# Side-chain replacements in a minibinder against an Actinomycetes cupin protein

Our target was the (S)-ureidoglycine aminohydrolase cupin domain-containing protein from Actinomycetes.

Target sequence: MSDLEPFAPIDALTAALAYDVVPAAQVVDGGPRTGLLELATVAGAEVGIWELTAGTARDIESDEVFVVIDGRGTLTLETDGGEQHIELSPGVVCRLTAGMTTRWVVPDRLRKVYILGAPGDAPS

Starting minibinder: ERLILHLEGRRLEVRLDVEVVFKNGARLRVSPHNPDIPGQYRFDLVPGRALPILPVGADPSSREIPADVLDYQLRQKGPRIRRAFLEAFRSQ

The two are predicted to dock like this:
Amino acid sequence: MSDLEPFAPIDALTAALAYDVVPAAQVVDGGPRTGLLELATVAGAEVGIWELTAGTARDIESDEVFVVIDGRGTLTLETDGGEQHIELSPGVVCRLTAGMTTRWVVPDRLRKVYILGAPGDAPS
Amino acid sequence: ERLILHLEGRRLEVRLDVEVVFKNGARLRVSPHNPDIPGQYRFDLVPGRALPILPVGADPSSREIPADVLDYQLRQKGPRIRRAFLEAFRSQ
């Protein structure tokens, strides 16, 4: 794990990540893995790099803003009333709120910078 | 209904929708995320952040969340939330 030193940047596109296998209950297709590198805490918010490799996985989200920096995919929000889709490509910024049930469809890989909200602001 | 959580060699039994108060003052409430889909839970840890956690590899008839599944979910949601869970579990 690497913390950002002040005024000492890293290249988010090429940074090495620590990978875990997506648990079977969350896998819809393929054998996706998640890569993670925690970077910094700023005013209580956690900033890091996340990557999903080829495959399709479900998740239940935290309160978050992310910016896609590399790759592509489709993010689906599953609701009682149906599904909403967005296309992910570098430059897309998206807000997720805690409890959203999502599905990530990633043909090759998708890398994002994330900002997770400060503790104590979680919905209940 | 009860759920058994495993983390760092420690075991915590919780009743769904009933708040657990830890010795360090943390409070945990575990509830079903979707009543139509078994094995999906929301974890509201106060002070902290709610973490919808999907148990992986759990038998649908089982009421246990293995440590590797719980730790994976906590790592994905951030080190501050993971630390808060560890501190709470250690305080019991």

Every structure and binding effect here was predicted by a model, and none was measured in an experiment.

## Round 1: K77F

We began with K77F, in the binder's first helix, which scored below the starting design. The lysine had hydrogen-bonded to the backbone of target I60, something a phenyl ring cannot do. The variant had no reliable placement on the target, so that explanation remained an inference.

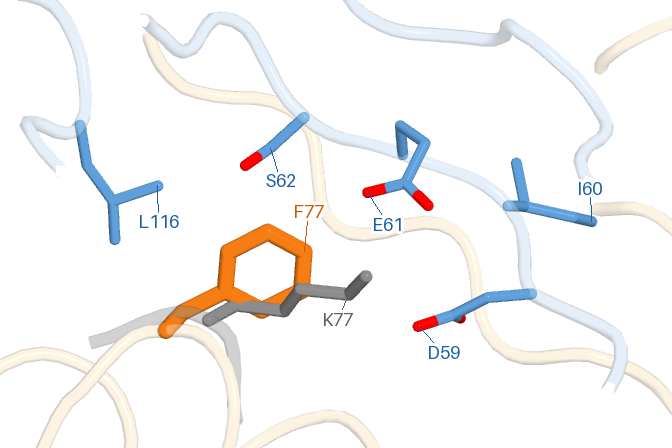
K77F near target I60, E61 and S62, with the old side chain in gray, the new in orange and target residues in blue. Throughout, dashed lines are the polar contacts of just the one model drawn; the text counts only contacts that most of the models share.

## Round 2: K77Q

K77Q was also expected to reduce affinity relative to the start, which stayed the current lead. Glutamine can donate a hydrogen bond, yet the binding arrangement was again uncertain. Both replacements removed a positive charge, so perhaps lysine's charge or reach mattered here.

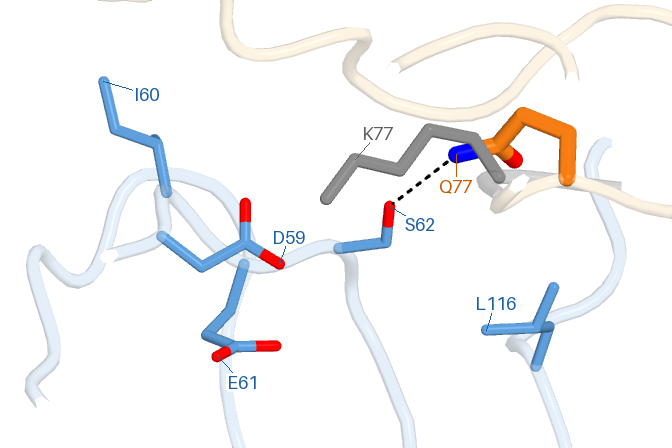
K77Q beside target D59, I60, E61 and S62.

## Round 3: P52W

P52W, in the binder's sixth strand, scored far above the start and became the current lead. Curiously, neither proline nor tryptophan touched the target consistently. The gains appeared elsewhere, as salt bridges from binder R80 to target E46 and from binder R82 to target E38. The effect may have been indirect, since local contacts did not explain it.

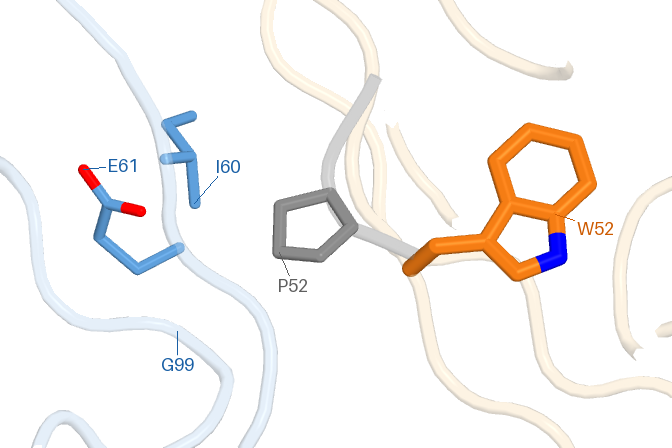
P52W with target I60, E61 and G99.

## Round 4: R75N

R75N, in the first helix, was expected to reduce affinity sharply and was dropped. The arginine had formed a salt bridge with target D20, and the variant could not be placed with confidence. Asparagine, short and neutral, probably had no way to stand in for that charge pair.

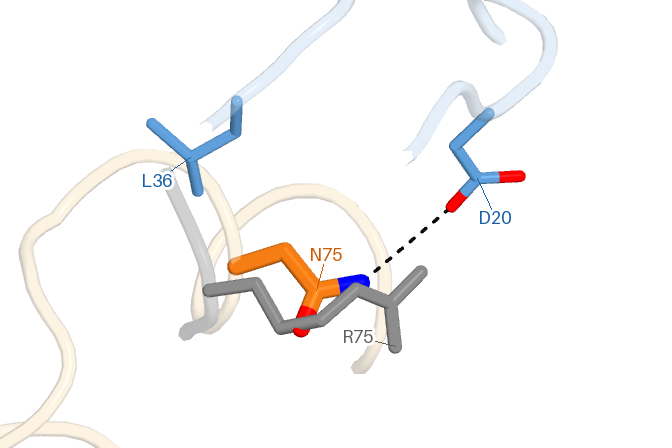
R75N near target D20 and L36.

## Round 5: H33Q

The loop replacement H33Q scored far below the current lead. Histidine had rested against target I60 and G99, hydrogen-bonding to T101 and the G99 backbone. Glutamine kept the I60 contact and the backbone bond but lost the rest. The binder also shifted, exchanging some packing contacts and losing its R82 salt bridge to target E38. The ring seemed to supply a fit that a flexible amide could not.

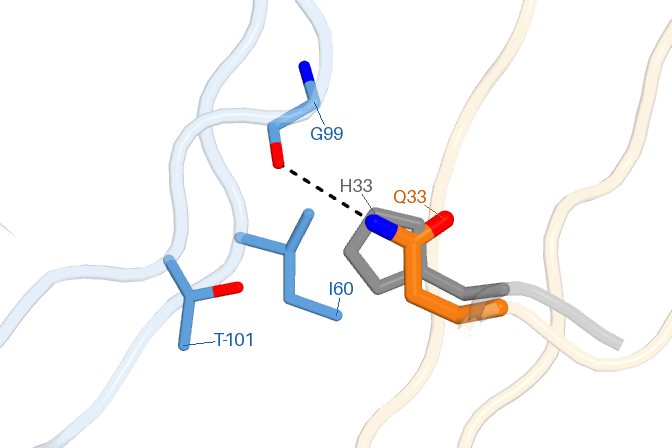
H33Q among target I60, G99 and T101.

## Round 6: A58Y

With A58Y, in another binder loop, the design scored far below the current lead. Alanine had only grazed target A25, and tyrosine found no lasting partner. Meanwhile, binder H33 lost its hold on target I60 and the G99 backbone, and binder Y72 lost its hydrogen bond to target T34. The added bulk may have unsettled the wider interface.

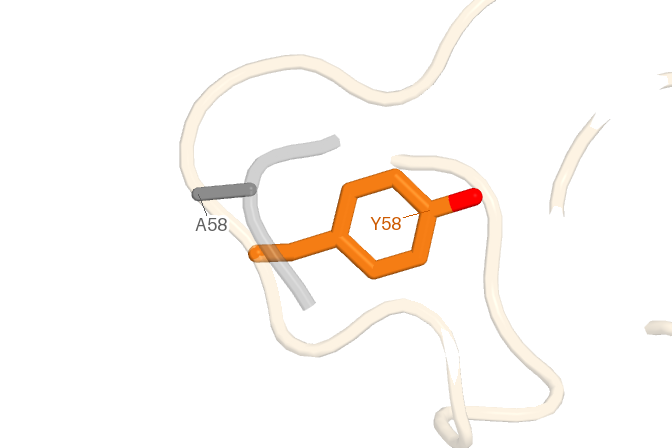
A58Y, with the old binder superimposed on the new pose and no target residue near enough to draw.

## Round 7: R49N/Q76S

Together, R49N/Q76S were expected to reduce affinity greatly, so the current lead stood. Binder R49, in a loop, had merely brushed target G120, whereas Q76, in the first helix, had hydrogen-bonded to target T34 and W50. Serine may have been too short for those bonds, but the variant's placement was uncertain, and this round could not separate the replacements.

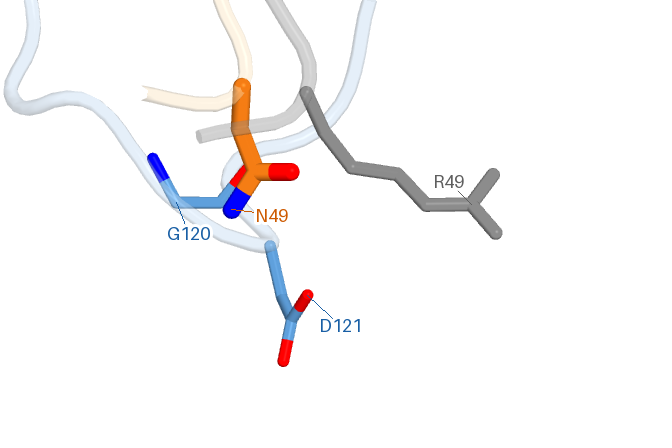
R49N beside target G120 and D121.

## Round 8: G57I

G57I, in the sixth strand, was expected to enhance affinity greatly and joined P52W in the current lead. Glycine had scarcely reached target A25. Isoleucine nestled against target A25, Q26, R58, D59 and I60, plausibly filling vacant space with its branched hydrocarbon.

Elsewhere, binder V46 met target A122, binder A50 met target P119, and binder R49 formed a backbone-to-backbone hydrogen bond with A122. The gains apparently outweighed contacts lost by binder I53, P55 and Q73.

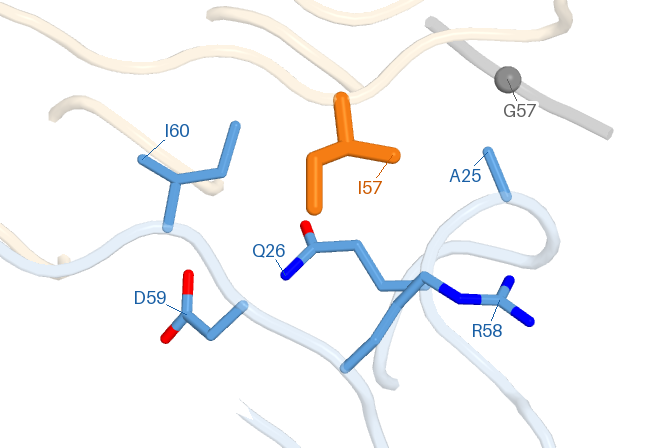
G57I among target A25, Q26, R58, D59 and I60, with the old binder superimposed on the new pose.

## Round 9: L51V/R80P

L51V/R80P scored about level with the current lead and was not kept. Binder loop position 51 retained its bond to target G120, as one might expect of a link between backbones. In the second helix, proline still touched target E46 but gave up arginine's salt bridge and hydrogen bonds around target E46 and G44. Why those losses cost so little was unclear.

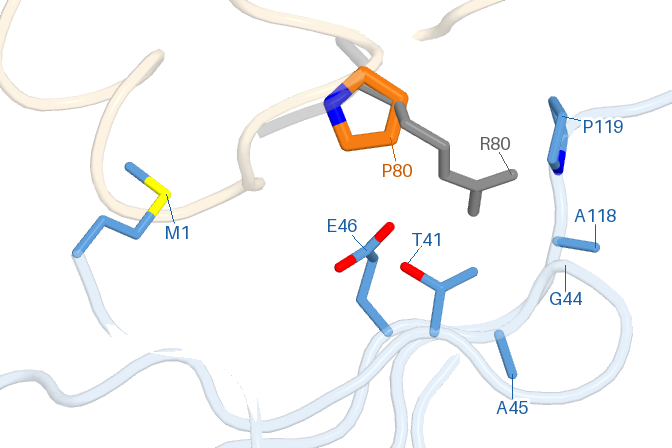
R80P near target G44, A45 and E46.

## Round 10: R49N

On its own, R49N was expected to leave affinity roughly unchanged, and the current lead kept its arginine. The backbone bond to target A122 survived, while binder K77 switched its hydrogen bond from target S62 to the I60 backbone. This pointed toward Q76S as the trouble in round 7, although the lead had since acquired G57I.

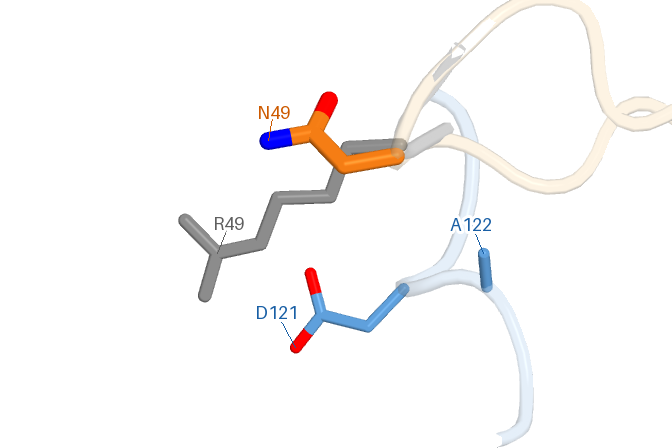
R49N beside target D121 and A122.

## Round 11: P55Y/A58V

P55Y/A58V scored above the current lead, and both replacements were carried forward. In the sixth strand, tyrosine preserved proline's contact with target I60, extended to A98 and G99, and hydrogen-bonded to the G99 backbone. Binder Q73 also regained its bond to target Q26. Valine, like alanine, only skimmed target A25. The contacts changed more at position 55, but neither replacement was added alone.

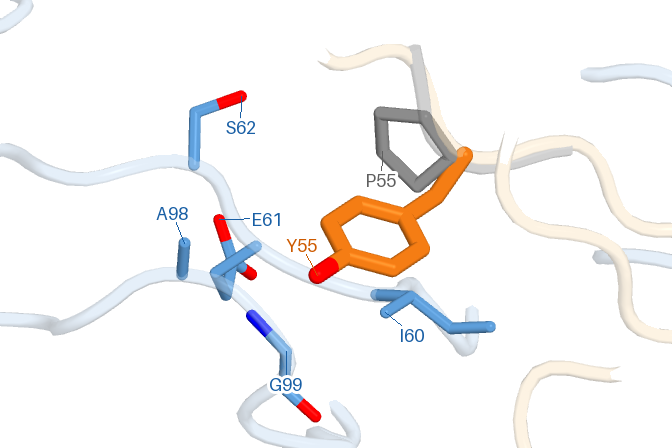
P55Y with target I60, A98 and G99.

## Round 12: Y55V

Y55V scored far below the new lead and was discarded. Valine still lay against target I60 but lost A98 and G99, including the hydrogen bond, and binder H33 lost its bond to target T101. Here we had position 55 in isolation, and the result suggested that tyrosine offered reach and polarity that a small hydrophobic side chain lacked.

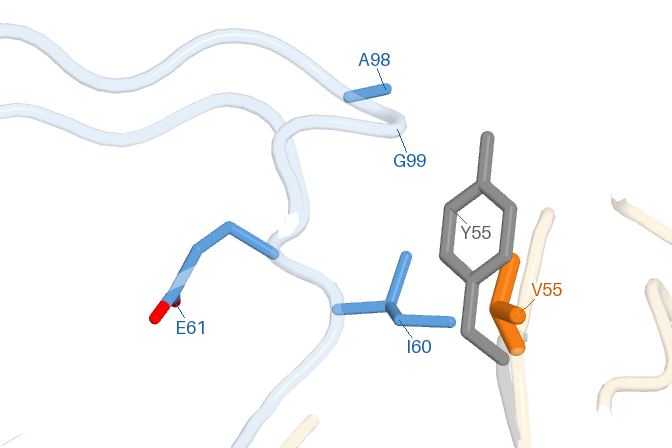
Y55V with target I60, A98 and G99.

## Round 13: H33N/I57N

The pair H33N/I57N was expected to reduce affinity relative to the current lead. Binder N33 touched only target I60, without histidine's hydrogen bonds. Binder N57 retained target Q26 and I60 but lost A25, R58 and D59. Both sites became more sparsely connected, so either could have been responsible.

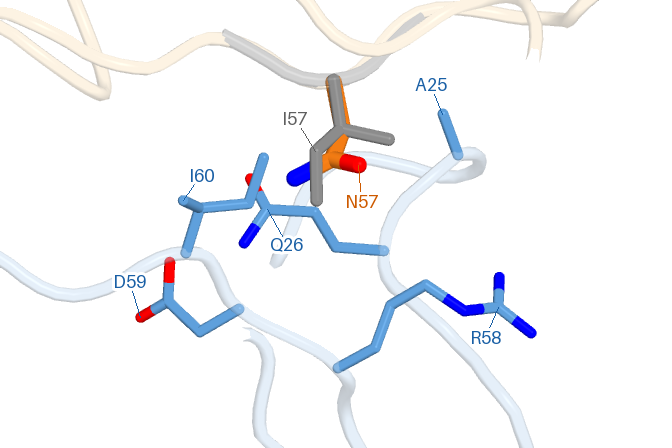
I57N among target A25, Q26, R58, D59 and I60.

## Round 14: P79I

For P79I, in the binder's second helix, the expectation was a large reduction in affinity. Proline had sat against target M1 and E38, and with isoleucine no dependable arrangement emerged. Since both are nonpolar, proline's compact shape or backbone constraint may have been what counted. It stayed in the current lead.

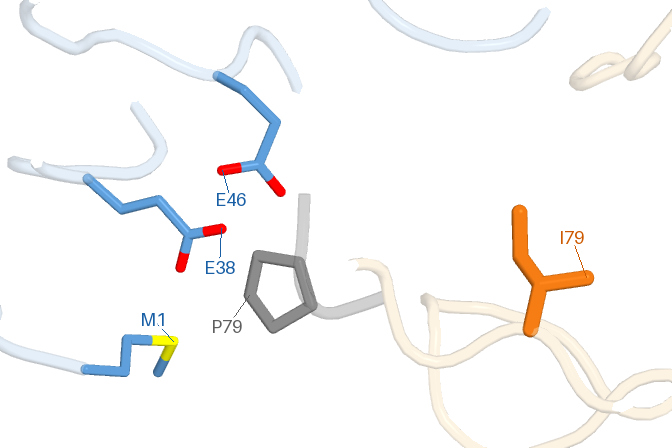
P79I near target M1, E38 and E46, with the variant overlaid on the earlier design's pose.

## Round 15: V46W/Y72I

V46W/Y72I scored far below the current lead. Binder V46, in the fifth strand, had touched target A122. Binder Y72, in the first helix, had lain across target D20, V22 and P23 and hydrogen-bonded to T34. Isoleucine lacks that ring and hydroxyl, and tryptophan might have crowded its site, but the variant's uncertain placement left the cause open.

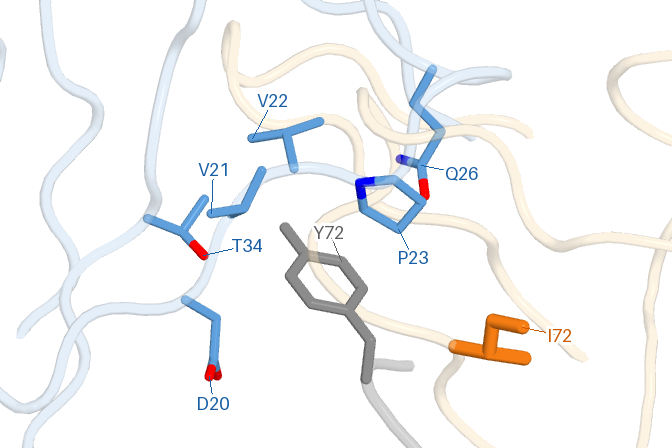
Y72I near target D20, V22, P23 and T34, with the variant overlaid on the earlier design's pose.

## Round 16: K77I/G78R

K77I/G78R, where the first helix gave way to a loop, was expected to reduce affinity substantially and was set aside. Arginine gained a salt bridge to target E46 and a hydrogen bond to the G117 backbone. However, isoleucine lost lysine's bond to target S62 and only brushed E38, while binder R80 let go of target G44 and binder L51 of target A122. Losing lysine, losing glycine's flexibility, or both may have outweighed the new bonds.

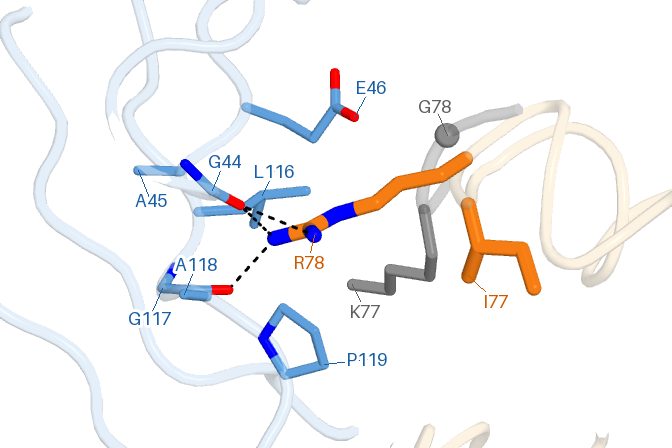
K77I/G78R near target G44, E46 and G117.

## Round 17: I57K/R75H

I57K/R75H scored below the current lead. Lysine kept isoleucine's contacts with target A25 and Q26 but not R58, D59 or I60. Histidine lost the salt bridge to target D20 and made only glancing contact with L36 and E38. Elsewhere, binder R82 gained a salt bridge to target E38, and binder H33 lost its bond to target T101. Neither replacement could be blamed alone.

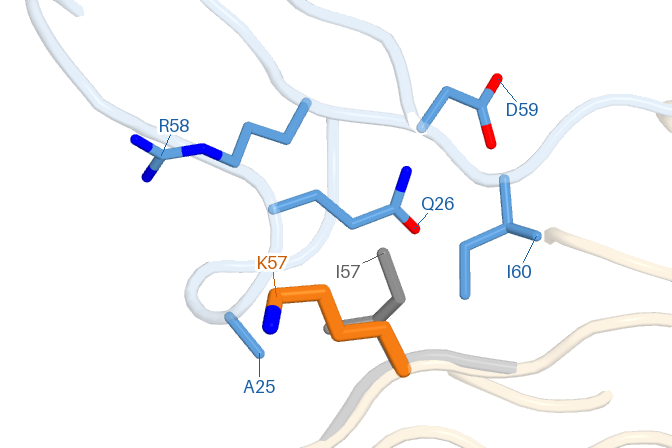
I57K among target A25, Q26, R58, D59 and I60.

## P52W/P55Y/G57I/A58V

The best design overall came from round 11 and carried P52W/P55Y/G57I/A58V. It scored far above the start, and its interface was predicted with confidence.

Final minibinder: ERLILHLEGRRLEVRLDVEVVFKNGARLRVSPHNPDIPGQYRFDLVPGRALWILYVIVDPSSREIPADVLDYQLRQKGPRIRRAFLEAFRSQ

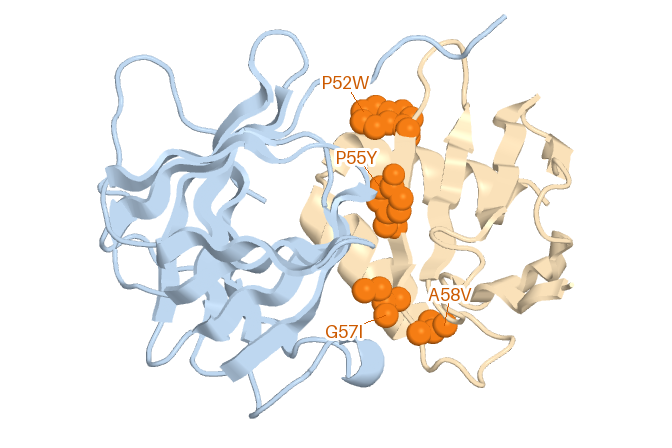
The final complex, with the target in pale blue, the binder in pale orange and the P52W/P55Y/G57I/A58V side chains as orange spheres.

So what did this target want from a binder? Around target I60, the predictions favored close packing supported by hydrogen bonds: a branched hydrophobic residue at binder position 57, tyrosine at 55 reaching target G99, and histidine at 33 bonding to target G99 and T101. They also favored tryptophan at binder position 52, which touched target P119 in the final complex.

Along the binder's helices, they favored arginine at 75 opposite target D20, lysine at 77 and proline at 79. Paired replacements gave less direct support for tyrosine at 72 and glutamine at 76, both bonding to target T34. Binder positions 49 and 51 held the target's tail through their backbones and appeared more tolerant, as did position 80.

The predictions argued against a bulky aromatic at binder position 58, against giving up the rings at 33, 55 and 79, and against removing the positive charges at 75 and 77.